Scientist: A tyrosine on one strand of the target, Immunity protein 26, touches both CDR1 and CDR2 of this nanobody. Here are the two chains, each numbered sequentially rather than by an antibody scheme.

Target: MKVKYTEGDVFIIPLEKKFAICQILFSPKGKFKKVIGFCVLFIQSDKLFRNDGVLEPINIIDMGKETKVVFTGNQNIKNGSWEIVDHVDLNEDKKKLKIFNYAGGLYDGEDEIRRIPVSEYSHYTSMEVCGFELVKNILMSI

Starting nanobody: QVQLQESGGGLVQAGGSLRLSCAASGNTFYFGTMGWYRQAPGKEREFVAAIFFDGVPTYADSVKGRFTISRDNAKNTVYLQMNSLKPEDTAVYYCASGSFRYWGQGTQVTVSS

Predicted complex (target, then binder):
Amino acid sequence: MKVKYTEGDVFIIPLEKKFAICQILFSPKGKFKKVIGFCVLFIQSDKLFRNDGVLEPINIIDMGKETKVVFTGNQNIKNGSWEIVDHVDLNEDKKKLKIFNYAGGLYDGEDEIRRIPVSEYSHYTSMEVCGFELVKNILMSI
Amino acid sequence: QVQLQESGGGLVQAGGSLRLSCAASGNTFYFGTMGWYRQAPGKEREFVAAIFFDGVPTYADSVKGRFTISRDNAKNTVYLQMNSLKPEDTAVYYCASGSFRYWGQGTQVTVSS
Repeated sequence: MKVKYTEGDVFIIPLEKKFAICQILFSPKGKFKKVIGFCVLFIQSDKLFRNDGVLEPINIIDMGKETKVVFTGNQNIKNGSWEIVDHVDLNEDKKKLKIFNYAGGLYDGEDEIRRIPVSEYSHYTSMEVCGFELVKNILMSI
Repeated sequence: QVQLQESGGGLVQAGGSLRLSCAASGNTFYFGTMGWYRQAPGKEREFVAAIFFDGVPTYADSVKGRFTISRDNAKNTVYLQMNSLKPEDTAVYYCASGSFRYWGQGTQVTVSS
């Protein structure tokens, strides 16, 4: 049985001796349907989600650049390996994290807003779909 | 590091065809987008085509219907089949990872009248 998921869902990525508590920011149904975008809320020694304050995404360093969003395949959500444990509606700042460049199309979620020239690519988050080993390596470096 | 090597460029008459190849190598777990960009003399580099890890392509309007991008994940290779070539397609064609972190050296395509 495939796990259903949506934007705002809180899920767990097991790391070797710790857990990343993450939140789905982008769960498309169209051409990007095999992708999720997520942020990291906490890196901690247990997998308890404590919804008792400001849930600010952690800044992640990916190849020398700061980002708050990671894009990856949806398979570990769908098979339950990355267990969904709660849901918190996205605030307006988190909704803006769905703005990204894909192949020169500037998207807001699934909607292409406009084409951008290559010279503007550095102004926006690029959608790079990370394999799961790369995801773990990125999160382990936090 | 990902390393990208283009091949298949050359001189062709208008209306002709060429097939570009880009082999990717290096230590990466990335399965995202690979693509093709081009730069004509005196112009900015522009998007041509990209292919998502699941095989879904995206094309610039100027090449839709004439160019076809494909990938062979077993060989880490992306291809650009260019049909019905026009003189305005003349450019250096670059293979790229979708994030522009990795670019090939470029291959010249020249389309004569």

Colleague: That tyrosine is the target's Y102, and nearby runs a loop containing its M127, E128 and V129. Every structure and binding effect we discuss is computed, not measured. Each mutant is compared with the parent, the best design up to that point.

Scientist: The binder's T33, in CDR1, rests against that tyrosine. Does T33I send binding up, down or nowhere?

Colleague: Down, by prediction, and the mutant has no reliable pose. Isoleucine keeps threonine's branching but adds bulk and drops the hydroxyl, and either change could be the cause.

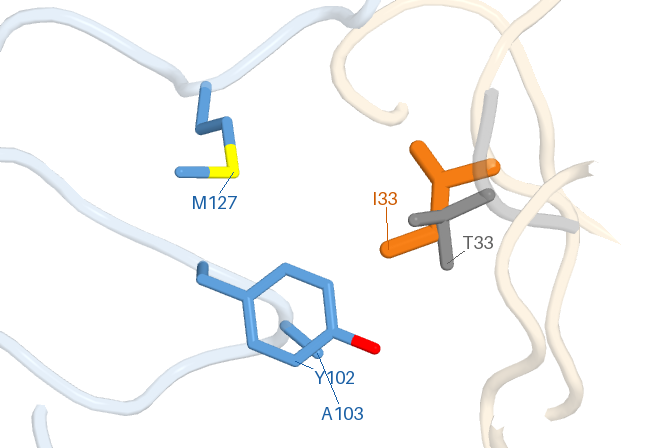
T33I near target Y102, A103 and M127, with the old side chain gray, the new one orange and target residues blue. In every panel, a dashed line is a polar contact in that particular model; only those that persist from model to model count as bonds in the text.

Scientist: Is T33K, at the same contact with target Y102, likely to be harmful?

Colleague: Yes, likely very harmful, again without a trustworthy pose. Both replacements are larger and lack the hydroxyl, which suggests a snug spot suited to a small polar residue. T33 stays.

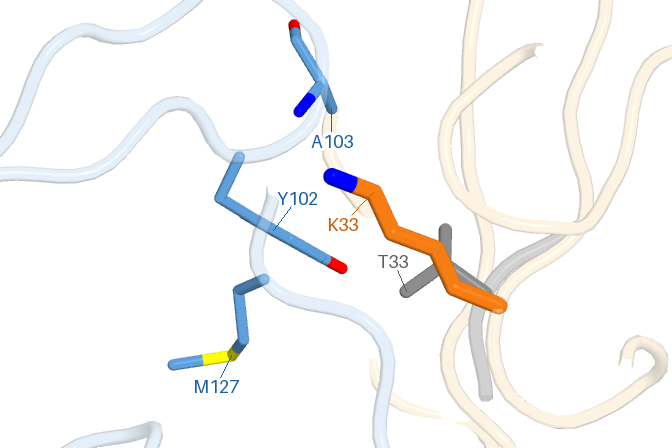
T33K with target Y102, A103 and M127.

Scientist: F31, also in CDR1, lies against the target's G131. Is F31Y bad news for binding?

Colleague: No, it's predicted to be good news, and this mutant becomes the parent. Y31 keeps the G131 contact and adds a backbone-to-backbone hydrogen bond with target V129. The new hydroxyl isn't part of that bond, so it may help indirectly, by changing how the loop sits.

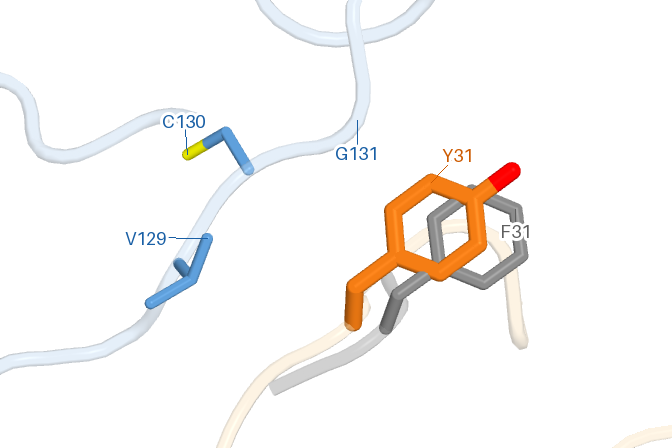
F31Y beside target V129, C130 and G131.

Scientist: The binder has its own Y102, in CDR3, touching target M63. Is binding impaired by Y102N?

Colleague: No, predicted binding is roughly preserved. The asparagine makes no lasting contact with the target, so the ring's contact with M63 seems dispensable. With nothing gained, the parent stands.

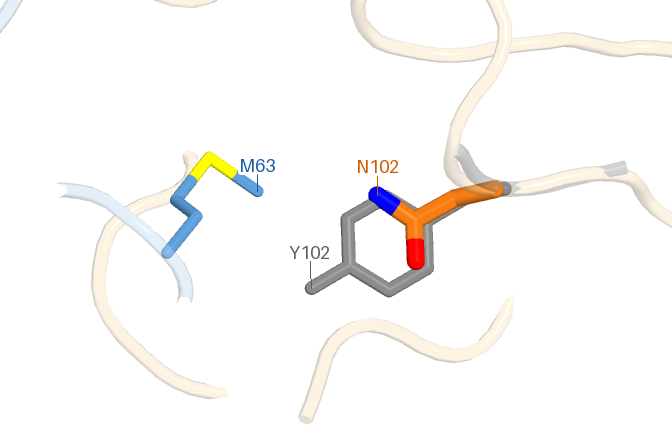
The binder's Y102N beside target M63.

Scientist: Its neighbor R101 forms salt bridges with target D62 and E128 and leans on M63. Does R101K make the binder less effective?

Colleague: No, it's about equally effective in the prediction. Lysine loses both salt bridges, but still lies against M63 and hydrogen-bonds to its backbone, which may compensate in this parent. Arginine is retained.

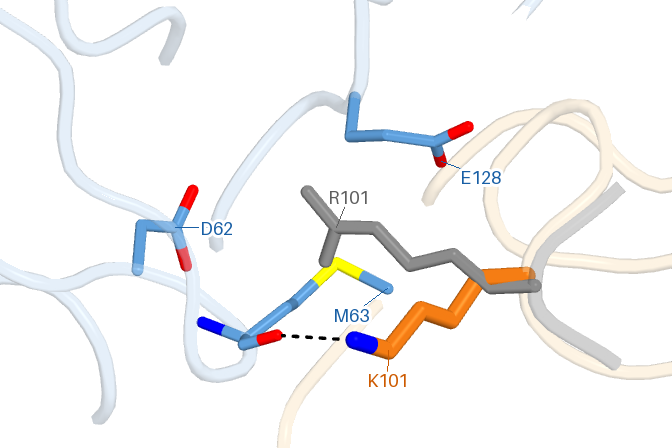
R101K with target D62, M63 and E128.

Scientist: Back in CDR1, F29 now only grazes target G131. Does F29Y damage the interface?

Colleague: No, binding likely holds about level. The tyrosine reaches E133 and L134 on the target, but those extra contacts bring no clear benefit, so F29 stays.

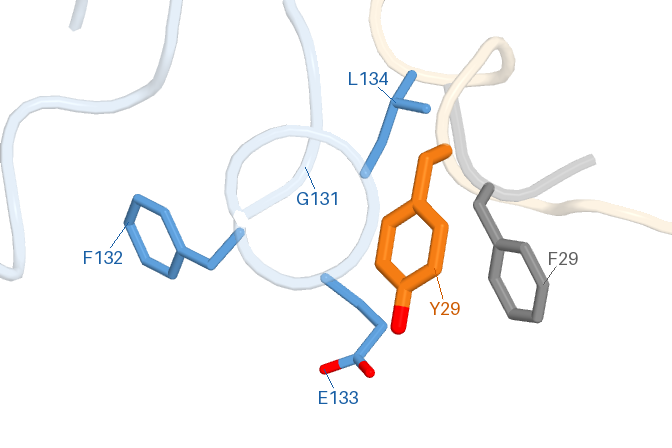
F29Y near target G131, F132, E133 and L134.

Scientist: F52, in CDR2, nestles among the target's F32, V35, Y102, M127 and V129. Up, down or flat for F52N?

Colleague: Sharply down in the prediction, with no dependable pose. Those target residues form an aromatic and aliphatic patch, and a small polar amide probably cannot cover it as a phenyl ring does.

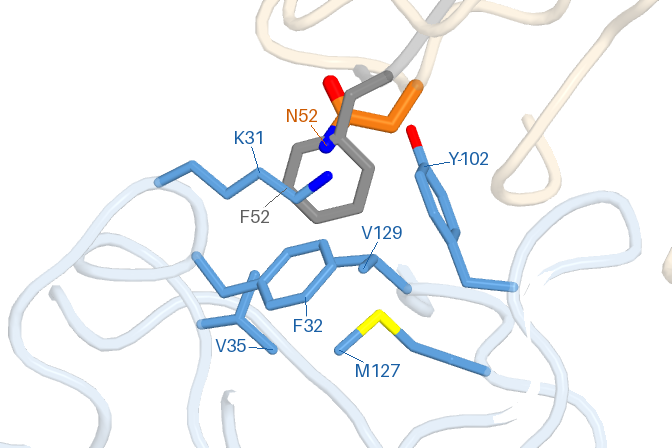
F52N among target F32, V35, Y102, M127 and V129.

Scientist: G98, in CDR3, has no persistent contact with the target. Is G98T likely to do harm?

Colleague: No, it's likely beneficial, and it gives us a new parent. T98 packs against target Y102 and hydrogen-bonds to the backbone of M127. Threonine plausibly fills unused space while supplying a polar partner. Elsewhere, binder Y31 gains contacts with target Q75 and V129, and binder F100 with V118, while binder Y30 loses touch with L134.

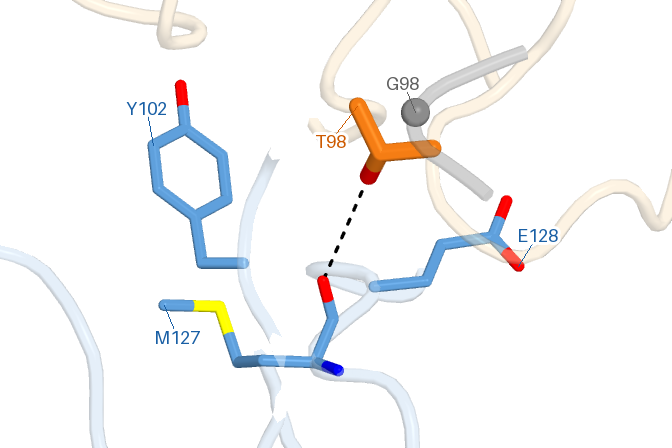
G98T with target Y102, M127 and E128.

Scientist: That F100, in CDR3, now sits against V118 and Y121 on a target helix. Is F100N bad news?

Colleague: Yes, bad news for predicted binding. Asparagine still touches Y121 but not V118, and binder Y31 loses its Q75 and V129 contacts. The helix probably needs a broad nonpolar partner, so phenylalanine remains.

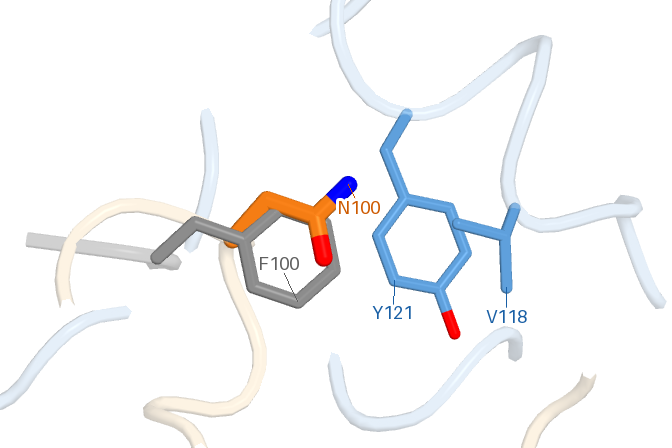
F100N beside target V118 and Y121.

Scientist: F53, in CDR2, touches target K34, V35 and V129. Does F53I impair binding?

Colleague: Not at all; predicted binding is enhanced, and the mutation carries forward. Isoleucine touches the same residues, so the contacts don't explain the gain, though a compact branched chain may fit the valines better. Binder Y31 loses Q75 and V129 here too, which suggests those contacts aren't essential.

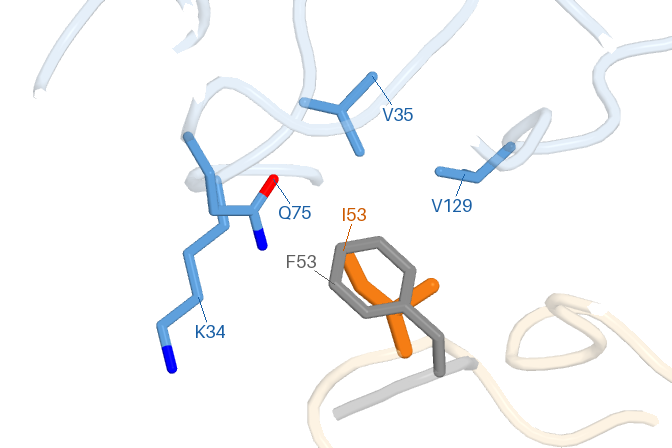
F53I with target K34, V35, Q75 and V129.

Scientist: S99, in CDR3, rests on target E128 and hydrogen-bonds to it. Does S99L leave the binder less effective?

Colleague: Yes, it's predicted to be far less effective, and no convincing pose emerges. Leucine may be too bulky to sit so close to the target loop, and its side chain offers the glutamate no hydrogen bond.

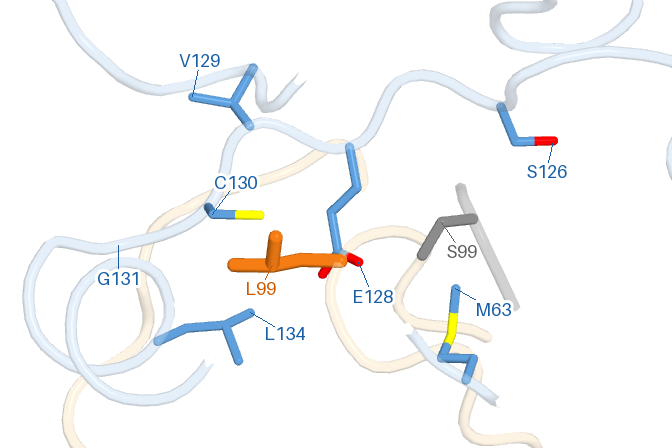
S99L near target M63, S126, E128 and V129.

Scientist: What about S99G, which removes the side chain that touches E128? Does it damage the interface?

Colleague: No, it likely benefits binding, and this is the next parent. G99 hydrogen-bonds to target E128 through its backbone. The binder's F100 and R101 backbones now do so too, and S97 adds a bond, although F52 loses contact with target V129. Glycine seems to let CDR3 wrap around the glutamate, so leucine's problem was more likely bulk than the missing hydroxyl.

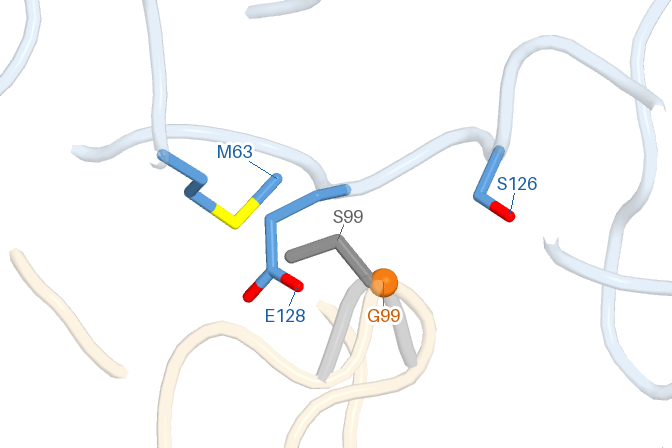
S99G with target M63, S126 and E128.

Scientist: Take S97, in CDR3, with its new hydrogen bond to target E128. Is S97T up, down or flat?

Colleague: Flat, as computed. Threonine keeps the bond and adds some packing against E128. The shared hydroxyl probably does the useful work, and the parent keeps its serine.

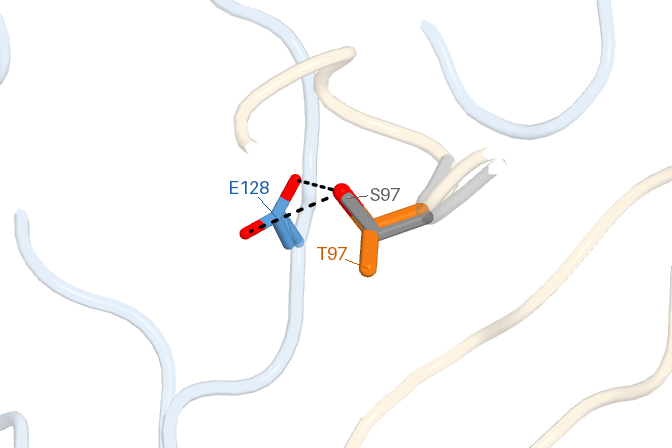
S97T beside target E128.

Scientist: F52 now contacts target F32, V35 and Y102, with a backbone hydrogen bond to that tyrosine. Is F52D likely to be harmful?

Colleague: Yes, likely very harmful. Aspartate only brushes target Y102, binder I53 loses K34 and V35, and binder T33 loses its packing on V129. New polar links appear, from the binder's T33, E44 and D54 to the target's Y102, S119 and K34 respectively, but they don't make up the loss. As with asparagine, the likely cost is leaving the hydrophobic patch uncovered.

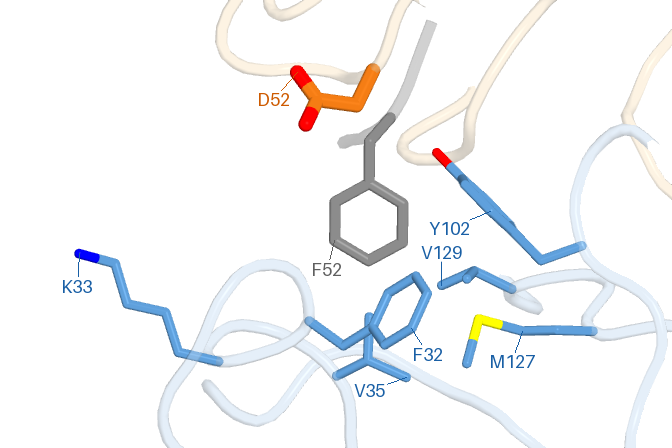
F52D among target F32, V35, Y102, M127 and V129.

Scientist: In this parent, CDR1's F29 makes no consistent contact with the target. Is F29S bad news?

Colleague: Yes, very bad news by prediction, and the pose becomes uncertain. Direct contacts don't account for that. Since tyrosine was tolerated in an earlier parent, an aromatic ring here may support the shape of CDR1.

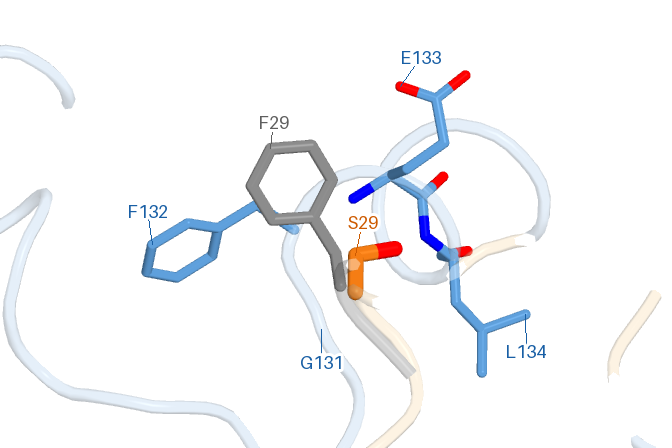
F29S near target G131, F132, E133 and L134.

Scientist: R101 now has a salt bridge to target D62, touches M63, E128 and L134, and bonds to E128 through its backbone. Is binding impaired by R101K in this parent?

Colleague: Yes, predicted binding is severely impaired. The pose shifts, lysine holds no stable target contact, and binder F100 leaves V118 and Y121. The same mutation was neutral earlier, so arginine may matter more once CDR3 is arranged around E128. A conservative swap can depend heavily on its surroundings.

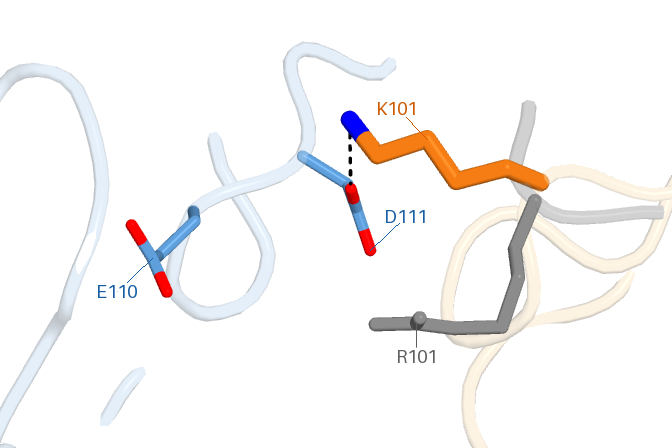
R101K, with the two designs overlaid and target E110 and D111 drawn.

Scientist: G99 in CDR3 bonds to target E128 through its backbone. Does G99K make the binder less effective?

Colleague: Yes, much less effective in the prediction, with no credible pose. A positive charge near a glutamate sounds attractive, but lysine, like leucine, probably lacks room. Glycine fares best here, serine is workable, and both larger residues do badly.

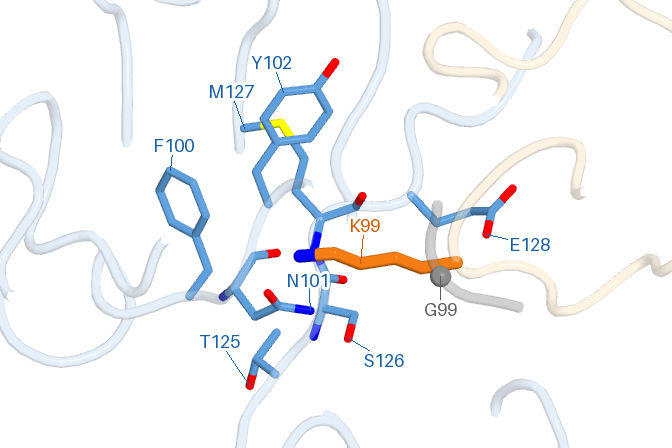
G99K near target Y102, S126, M127 and E128.

Scientist: Which design comes out best overall?

Colleague: The one combining F31Y, F53I, G98T and S99G. Its predicted binding is far better than the starting nanobody's, and its modelled interface is confident.

Final nanobody: QVQLQESGGGLVQAGGSLRLSCAASGNTFYYGTMGWYRQAPGKEREFVAAIFIDGVPTYADSVKGRFTISRDNAKNTVYLQMNSLKPEDTAVYYCASTGFRYWGQGTQVTVSS

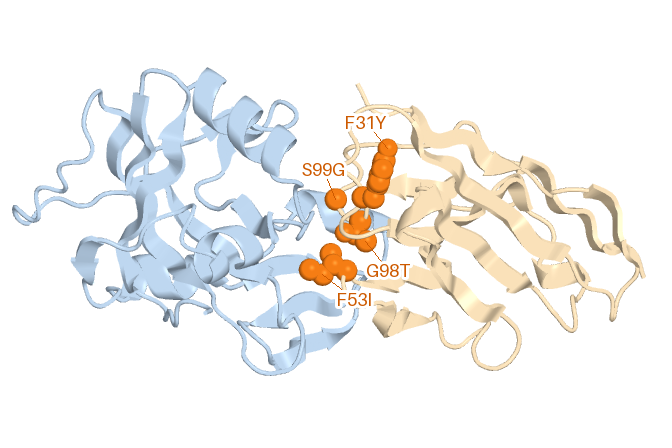
The final complex, with the target pale blue, the binder pale orange and the side chains at mutated positions 31, 53, 98 and 99 as orange spheres.

Scientist: So what does this target want from a binder?

Colleague: The predictions favor a CDR3 that surrounds target E128 with hydrogen bonds: a small hydroxyl residue at binder position 97, glycine at 99, and the backbones of 99 through 101. Threonine suits 98, where it meets the target's Y102 and M127 backbone, and arginine suits 101, where it pairs with target D62.

They also favor covering the nonpolar surfaces. Binder F52 takes the target's F32, V35 and Y102, with I53 alongside on K34, V35 and V129. Binder F100 and framework Y37 cover target V118 and Y121. In CDR1, they favor threonine at 33, tyrosine at 31 and an aromatic ring at 29, though the last two are not among the final design's steady contacts.

The changes to avoid are larger side chains at 33 or 99, small polar ones at 29, 52 or 100, and lysine at 101 once CDR3 wraps around the glutamate.